A binder for this site has to solve a mixed chemical problem. The target, a formyl transferase N-terminal domain-containing protein from Rhizobium sp. Root149, presents strands and loops where hydrophobic side chains, exposed backbone and charges of both signs lie close together. Covering the hydrophobic parts risks burying polar groups without partners.

Target sequence: MPDHIREQARYCIGYHPSLLPLHPGKIAVAEAIAAGDRVTGGTVYHLTDAMDGGPIAFQDWCFIGKGETPADLWRRALGPMGLELLLKTVDHLAAYGFIPAEEQERV

The starting binder is a nanobody (VHH): EVQLVESGGGLVQPGGSLRLSCTASGMISDIIMIGWYRQAPGNQRELAATILVDGDIYYADSVKGRFTISRDKNTVYLQMNSLKPEDTAVYYCHLLEQRLYRVIKNYWGQGTQVTVSS

Structure prediction before any mutation:
Amino acid sequence: MPDHIREQARYCIGYHPSLLPLHPGKIAVAEAIAAGDRVTGGTVYHLTDAMDGGPIAFQDWCFIGKGETPADLWRRALGPMGLELLLKTVDHLAAYGFIPAEEQERV
Amino acid sequence: EVQLVESGGGLVQPGGSLRLSCTASGMISDIIMIGWYRQAPGNQRELAATILVDGDIYYADSVKGRFTISRDKNTVYLQMNSLKPEDTAVYYCHLLEQRLYRVIKNYWGQGTQVTVSS
């Protein structure tokens, strides 16, 4: 069954350490802290030509600690969150045969 | 879909007061936070005051003691006292909602201008 191998949906997914569409780009963690945000999070999303703009698969959120640096926030929360969300994405694909896609809100 | 409608902005003298209100309509699931951001010209939008999911209230240092945030059902208020020229900004109502444990939705009001003349 080469053709009984399920028609492969080619998924290109990424992880971005913000609650997309908020804070796209390289300094997302620092931008959230500089804005004074008390909540941030991470987004697994479908890669498209739009930087950090593709449909959202899974997100989660966390509190930003008082005085926390971008490096500490990444190590404590956003890095581990990315791993957990990517595993969730793979598990969803295995269980249901697709990765969810929700178009991002305009910002 | 949640919609946020703000009102209460305007022009005031330094030392004056304004009360902003924001009413959320639509189907609202789990609110992570609801409050107010502000953006002065040329600056990044910044959080001024918010009510968090755990019940805690946060104020930016620049407004603490002068601003009071409160909530009544689907309406959130920002009482702004002792206003200063540096409070001049567009104030945006903001709601962060968790839906179905999968996506986090940001909702923004249209913005209401607060101008403190000096």

Numbering is sequential along each chain and follows no antibody scheme. All mutations are in the binder, and each mutant is made from and compared with the running best, initially the starting design. Every structure and binding effect here is computed rather than measured, and may be mistaken.

## Mutant 1: I32D+Y101L

In CDR1, I32 rests on target V39 and W61, while in CDR3 the backbone of Y101 hydrogen-bonds to target K88. What does I32D+Y101L do?

Prediction: Binding is predicted to be far weaker, and the starting design stays. No reliable pose emerges. A carboxylate would plausibly be costly against valine and tryptophan, although Y101L may contribute.

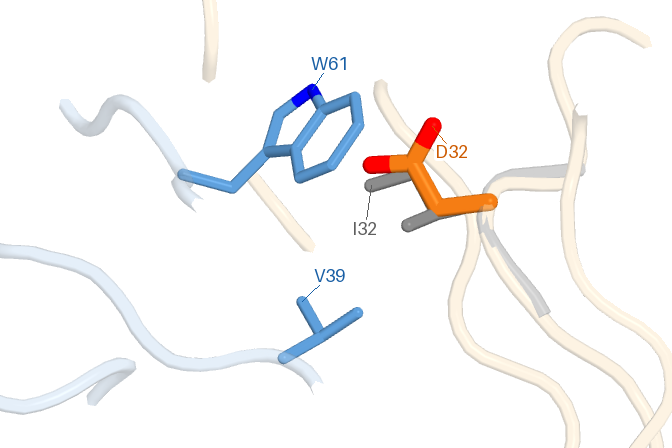
I32D, laid onto the earlier design's pose, is shown with target V39 and W61, with the old side chain gray, the new one orange and target residues blue. Here and below, any dashes link polar atoms that lie close in one sampled model; some don't hold up in repeat predictions, and the text doesn't count them.

## Mutant 2: I32Q+Y58W

I32Q puts a neutral amide in place of the isoleucine on target V39 and W61. Y58W enlarges the CDR2 ring that lies against target R38. How does the pair fare?

Prediction: Predicted affinity falls steeply, and the mutant is set aside. Its placement on the target is uncertain, so either polarity at position 32 or bulk at position 58 could be responsible.

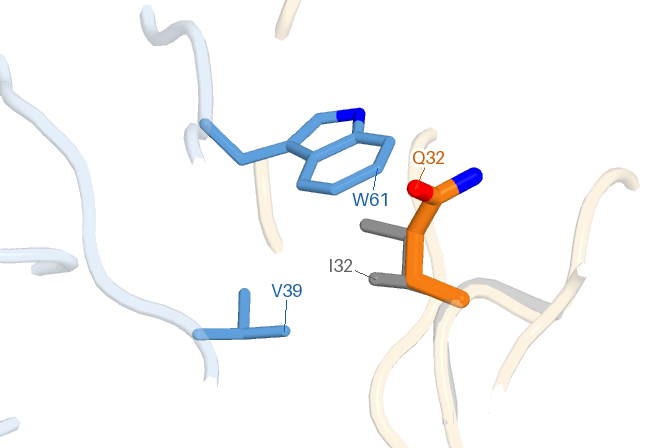
I32Q, laid onto the earlier design's pose, is shown with target V39 and W61.

## Mutant 3: L96W+R102K

In CDR3, L96 touches target L19 and V39. Binder R102 hydrogen-bonds to the backbone of target I56 and A57, lies against F58 and P100, pairs its backbone with Q59 and forms a salt bridge with E102. What follows from L96W+R102K?

Prediction: The pair is computed to be highly unfavorable and is dropped. The model finds no dependable pose. Lysine keeps the charge but lacks arginine's flat, hydrogen-bonding guanidinium group, and tryptophan may be too large for position 96.

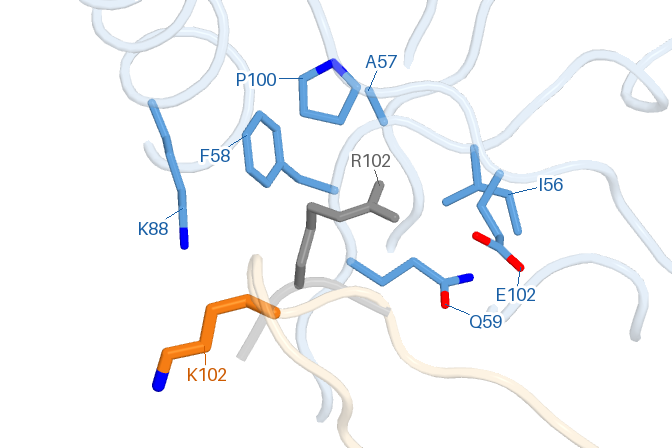
R102K is shown with target I56, A57, F58, Q59, P100 and E102.

## Mutant 4: Y58F

Binder Y58 leans on target R38. What happens when Y58F removes its hydroxyl?

Prediction: Predicted affinity is essentially unchanged, so the running best stands. F58 of the binder still meets target R38, suggesting that the ring suffices. Elsewhere, framework Y37 and L47 stop packing against target D37, and L47 loses its backbone hydrogen bond to target A35, at no evident net cost.

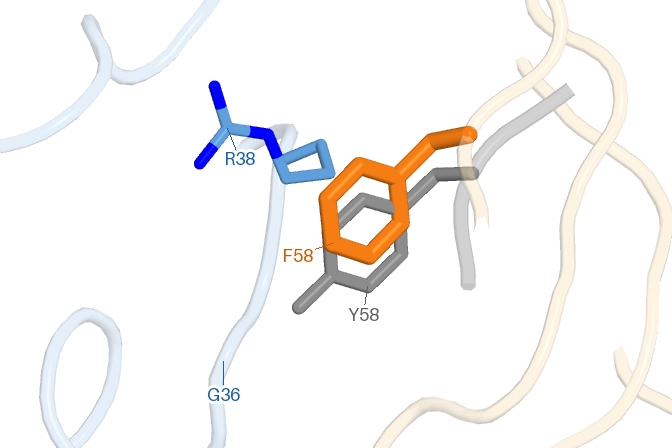
Y58F is shown with target G36 and R38.

## Mutant 5: R102D+I104V

R102D reverses the charge that pairs with target E102. I104V shortens a CDR3 residue that contacts target L19, Q59 and W61 and hydrogen-bonds through its backbone to Q59. What is the combined effect?

Prediction: Predicted binding is much weaker, with no trustworthy pose, and neither mutation is kept. Aspartate could repel target E102 and cannot donate side-chain hydrogen bonds as arginine does. Valine may also cover less hydrophobic surface.

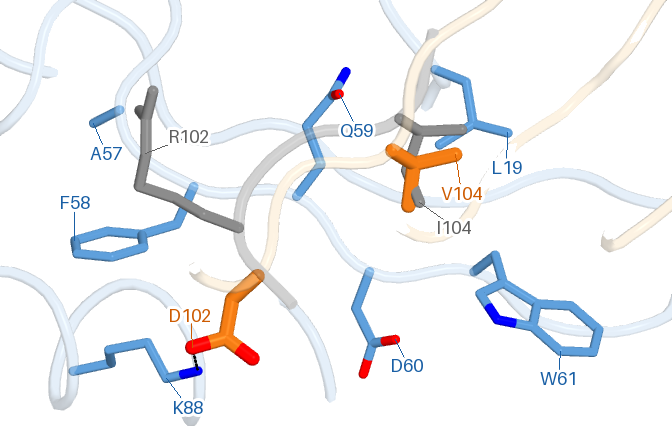
R102D+I104V is shown with target L19, A57, F58, Q59 and W61.

## Mutant 6: L52D

L52, in CDR2, sits against target R38 and F63. How does L52D, which introduces a negative charge, affect binding?

Prediction: The mutation is predicted to be tolerated, without displacing the running best. D52 forms a salt bridge with target R38 and still touches F63. The ion pair may just offset the cost of shedding water and losing leucine's hydrophobic surface.

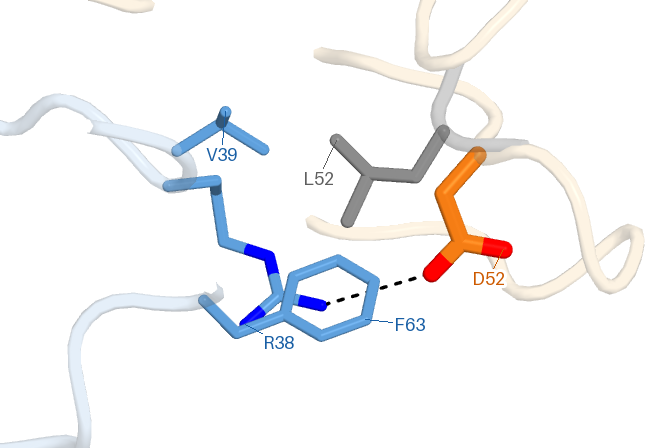
L52D is shown with target R38, V39 and F63.

## Mutant 7: I32F+R102M

I32F brings an aromatic ring to the position facing target V39 and W61. R102M puts an uncharged chain where arginine bonds to target I56, A57 and E102. What is expected?

Prediction: The combination is predicted to be severely damaging and is discarded. No convincing complex is modelled. Methionine cannot reproduce arginine's polar side-chain contacts, and phenylalanine might crowd its neighbors, but the effects cannot be separated.

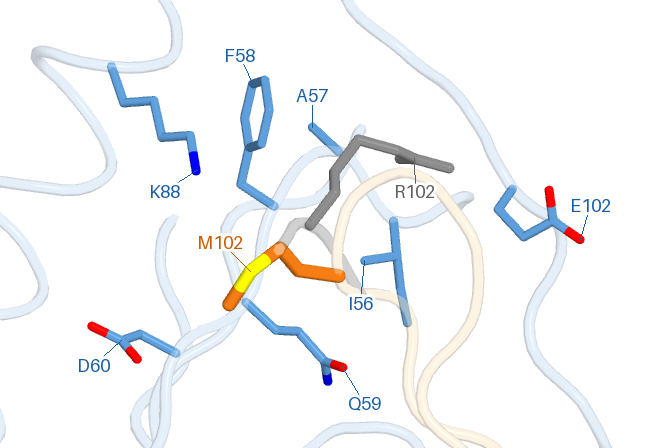
R102M is shown with target I56, A57, F58, Q59 and E102.

## Mutant 8: L96I

Binder L96 contacts target L19 and V39. What comes of L96I, which moves the side chain's branch closer to the backbone?

Prediction: Predicted affinity increases, and this mutant becomes the running best. I96 keeps target V39 but leaves L19. Binder Q98 also loses its hydrogen bond to target W61, and binder L47 its contact with target D37. These losses do not explain the gain. Perhaps isoleucine, which favors strand conformations, steadies the base of CDR3.

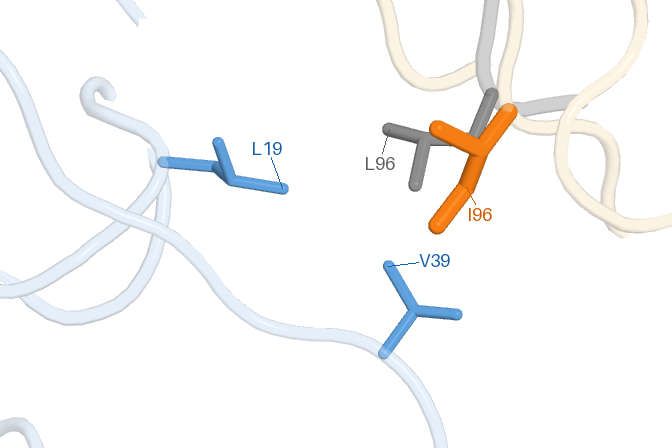
L96I is shown with target L19 and V39.

## Mutant 9: V103Y+I104R

In CDR3, V103 touches target E102, and I104 lies against target L19, Q59 and W61. How does V103Y+I104R, which enlarges both, compare?

Prediction: Predicted affinity decreases sharply, leaving the L96I design in place. The pose is too uncertain to read. Arginine at position 104 would bring charge to a largely hydrophobic patch, a plausible penalty, though the tyrosine may also interfere.

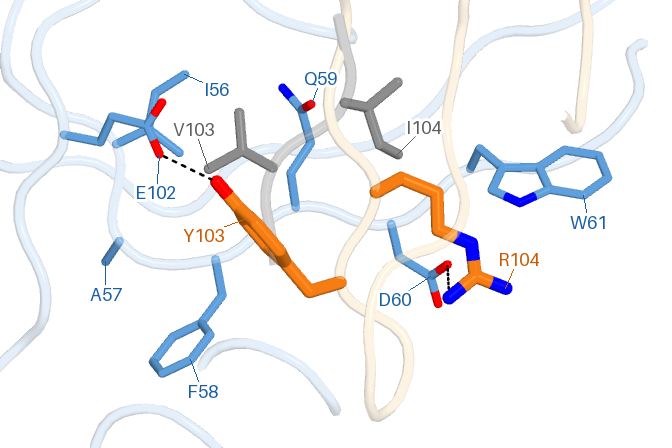
V103Y+I104R is shown with target Q59, D60, W61 and E102.

## Mutant 10: R102Y+V103G

In the running best, R102 engages target A57, F58, Q59, P100 and E102, and V103 also touches E102. What results from R102Y+V103G?

Prediction: The pair is computed to be very unfavorable and is not retained. Y102 keeps only target P100, and G103 just grazes target Q59. Binder R99 now pairs with target E102 and binder R45 meets target V107, but framework Y37 and L47 lose their hydrogen bonds to target D37 and A35, and L47 leaves G36. The binder seems to shift, perhaps because tyrosine cannot anchor CDR3 or glycine loosens it.

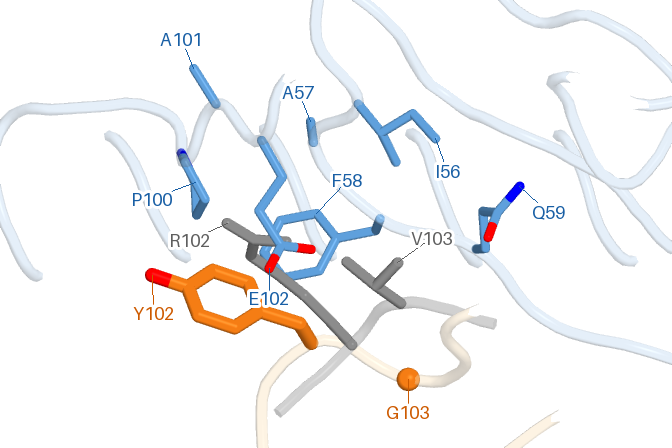
R102Y+V103G is shown with target A57, F58, Q59, P100 and E102.

## Mutant 11: M33E+K105R

M33 in CDR1 contacts target V39, and K105 in CDR3 forms a salt bridge with target E102. What does M33E+K105R do?

Prediction: Predicted binding is far stronger, and both mutations join the running best. E33 still touches target V39. R105 bridges target E102 and E105, packs against E105 and hydrogen-bonds to the backbone of E103. Binder T50 also gains contact with target R38, and the backbone of binder N106 bonds to target E105. Arginine's broad charged group appears well suited to this acidic loop, but its share of the gain is not isolated.

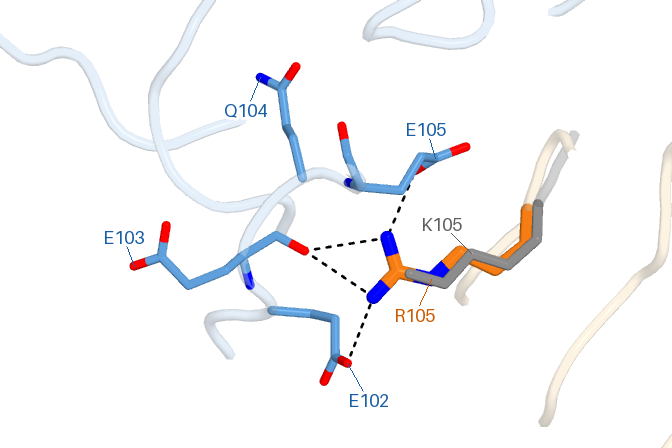
K105R is shown with target E102, E103, Q104 and E105.

## Mutant 12: L52K+Y58E

Binder L52 and Y58 both lie against target R38, and L52 also meets F63. How does L52K+Y58E, which charges both positions, fare?

Prediction: Predicted affinity drops heavily, and the running best is unchanged. There is no credible pose. Lysine may repel target R38, beside which aspartate is tolerated, while glutamate removes the ring shared by tyrosine and phenylalanine at position 58.

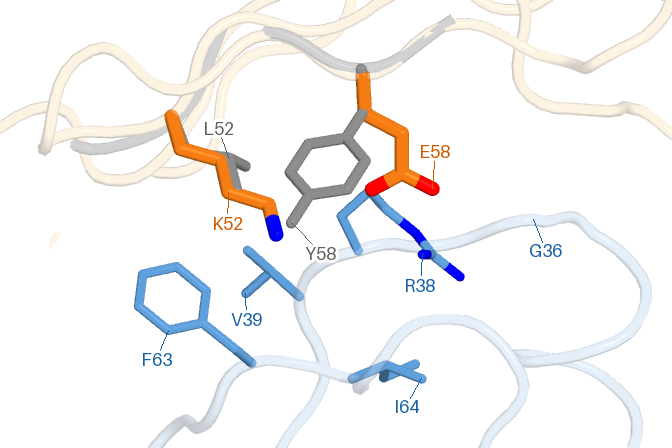
L52K+Y58E, laid onto the earlier design's pose, is shown with target R38, V39 and F63.

## Mutant 13: I32L

Binder I32 touches target V39 and W61. What is the effect of the isomeric swap I32L?

Prediction: The change is computed to be about neutral and is not carried forward. L32 keeps target W61 but no longer reaches V39. A medium aliphatic side chain seems sufficient, whereas aspartate, glutamine and phenylalanine appear here only in pairs with much weaker predicted binding.

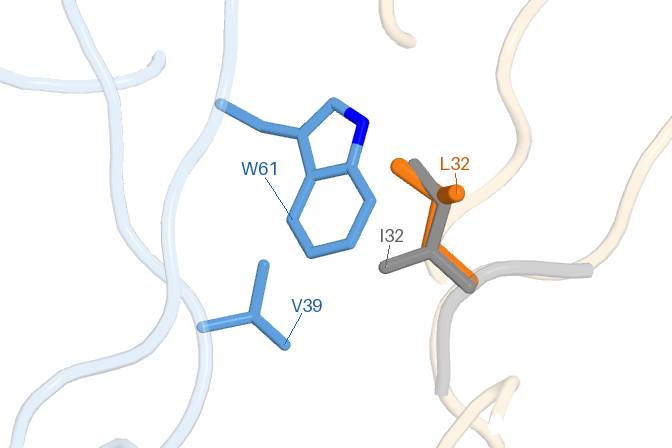
I32L is shown with target V39 and W61.

## Mutant 14: R102V+I104L

Binder R102 reaches target I56, A57, F58, Q59, P100 and E102. Binder I104 contacts target L19, Q59, D60 and W61. What follows from R102V+I104L?

Prediction: Predicted binding is far weaker, so the mutant is passed over. L104 preserves isoleucine's contacts. V102 retains target F58 and the backbone pairing with Q59, but loses I56, A57, P100 and the salt bridge. Binder R105 also loses its bond to target E103. This points toward the missing arginine, without proving leucine harmless.

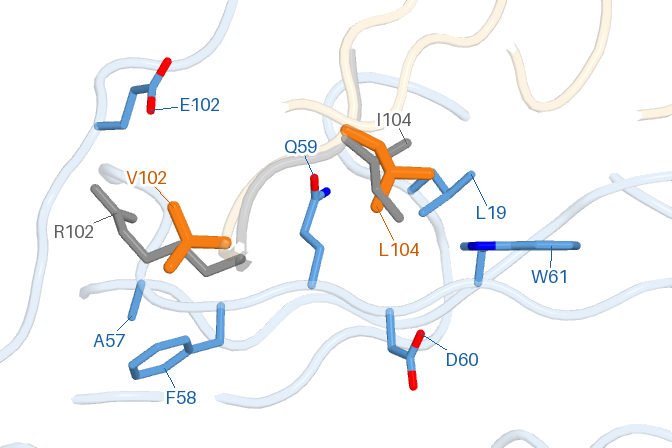
R102V+I104L is shown with target L19, F58, Q59, W61 and E102.

## Mutant 15: E33L+R105S

Binder E33 rests on target V39, while binder R105 engages target E102, E103 and E105. What is expected of E33L+R105S?

Prediction: The pair is predicted to be very damaging and is left behind. L33 still contacts target V39, but S105 merely brushes target E105. Serine's lack of reach and charge is the likeliest cause, although the glutamate at position 33 may matter in ways its contacts do not show.

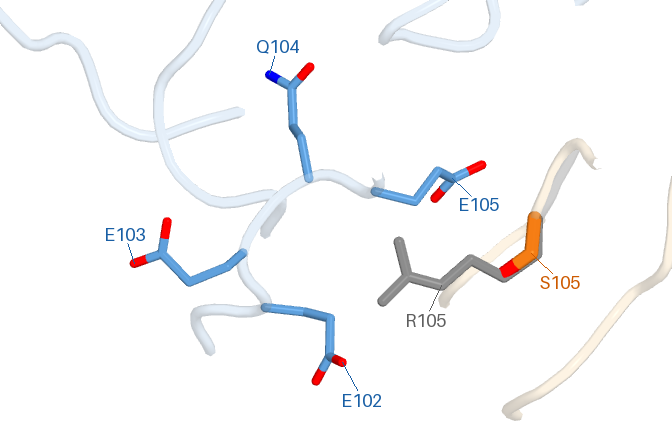
R105S is shown with target E102, E103, Q104 and E105.

## Mutant 16: E97Q+N106A

In CDR3, E97 makes no lasting contact with the target. N106 touches target L22 and hydrogen-bonds through its backbone to target E105. How does E97Q+N106A compare?

Prediction: Predicted affinity rises, making this the running best. Q97 likewise has no steady partner, and A106 keeps target L22 but not the hydrogen bond, so the contacts offer little explanation. Removing a negative charge may help near the target's acidic loop, or a small nonpolar residue may suit L22.

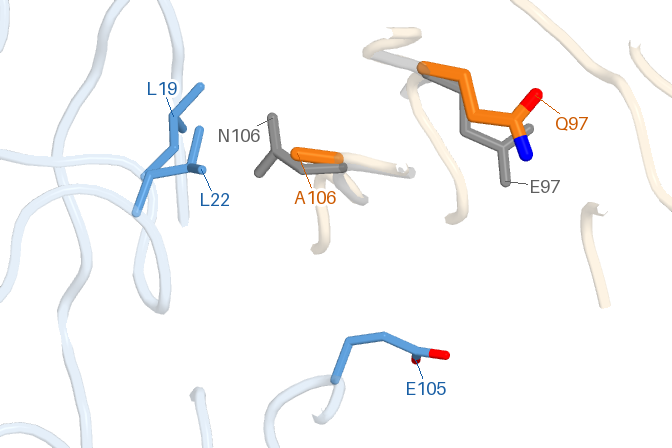
E97Q+N106A is shown with target L19, L22 and E105.

## Mutant 17: A106W

Binder A106 sits against target L22. What happens when A106W offers it a much larger hydrophobic surface?

Prediction: Predicted affinity decreases greatly, and alanine stays. W106 touches target L22, but framework W108 loses that contact, and binder T50 parts from target R38. The bulky ring probably displaces its neighbors.

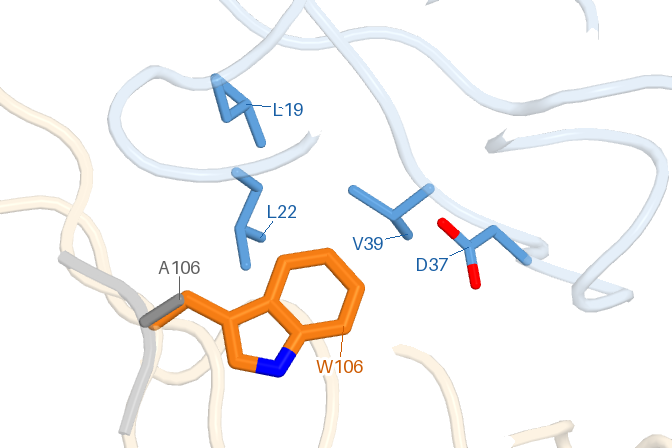
A106W is shown with target L19, L22, D37 and V39.

## The overall best

The best design is mutant 16, which carries M33E+L96I+E97Q+K105R+N106A. Its modelled interface is confident, and its predicted binding is far stronger than the starting design's.

Final sequence: EVQLVESGGGLVQPGGSLRLSCTASGMISDIIEIGWYRQAPGNQRELAATILVDGDIYYADSVKGRFTISRDKNTVYLQMNSLKPEDTAVYYCHLIQQRLYRVIRAYWGQGTQVTVSS

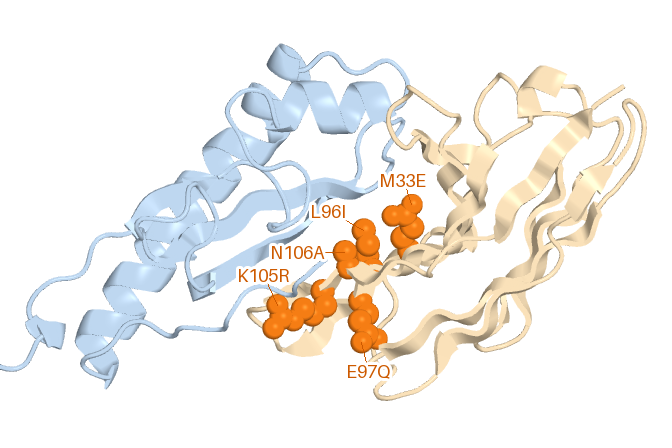
The whole final complex is shown with the target pale blue, the binder pale orange and the side chains that differ from the start as orange spheres.

## What this target wants

The predictions favor a CDR3 that pairs its backbone with target Q59 and presents arginines to the acidic loop. Binder R102 ties the target's I56 and A57 backbone to E102. Every mutant replacing it has far weaker predicted binding, though each carries a second mutation. Binder R105 spans target E102 to E105 and arrives, together with E33, in the largest predicted gain.

Medium aliphatic side chains are favored on the hydrophobic patch: isoleucine or leucine at binder position 32 against target W61, isoleucine at 96 against V39, and isoleucine at 104 against L19 and W61. Position 106, beside target L22, appears to want a small residue, with alanine favored alongside Q97. Near target R38, the models accept tyrosine or phenylalanine at binder position 58 and leucine or aspartate at 52.

The predictions most directly disfavor tryptophan at binder position 106. Paired mutations also argue, less certainly, against tryptophan at 96, polar or bulky residues at 32, positive charge at 52 or 104, and a short neutral side chain at 105.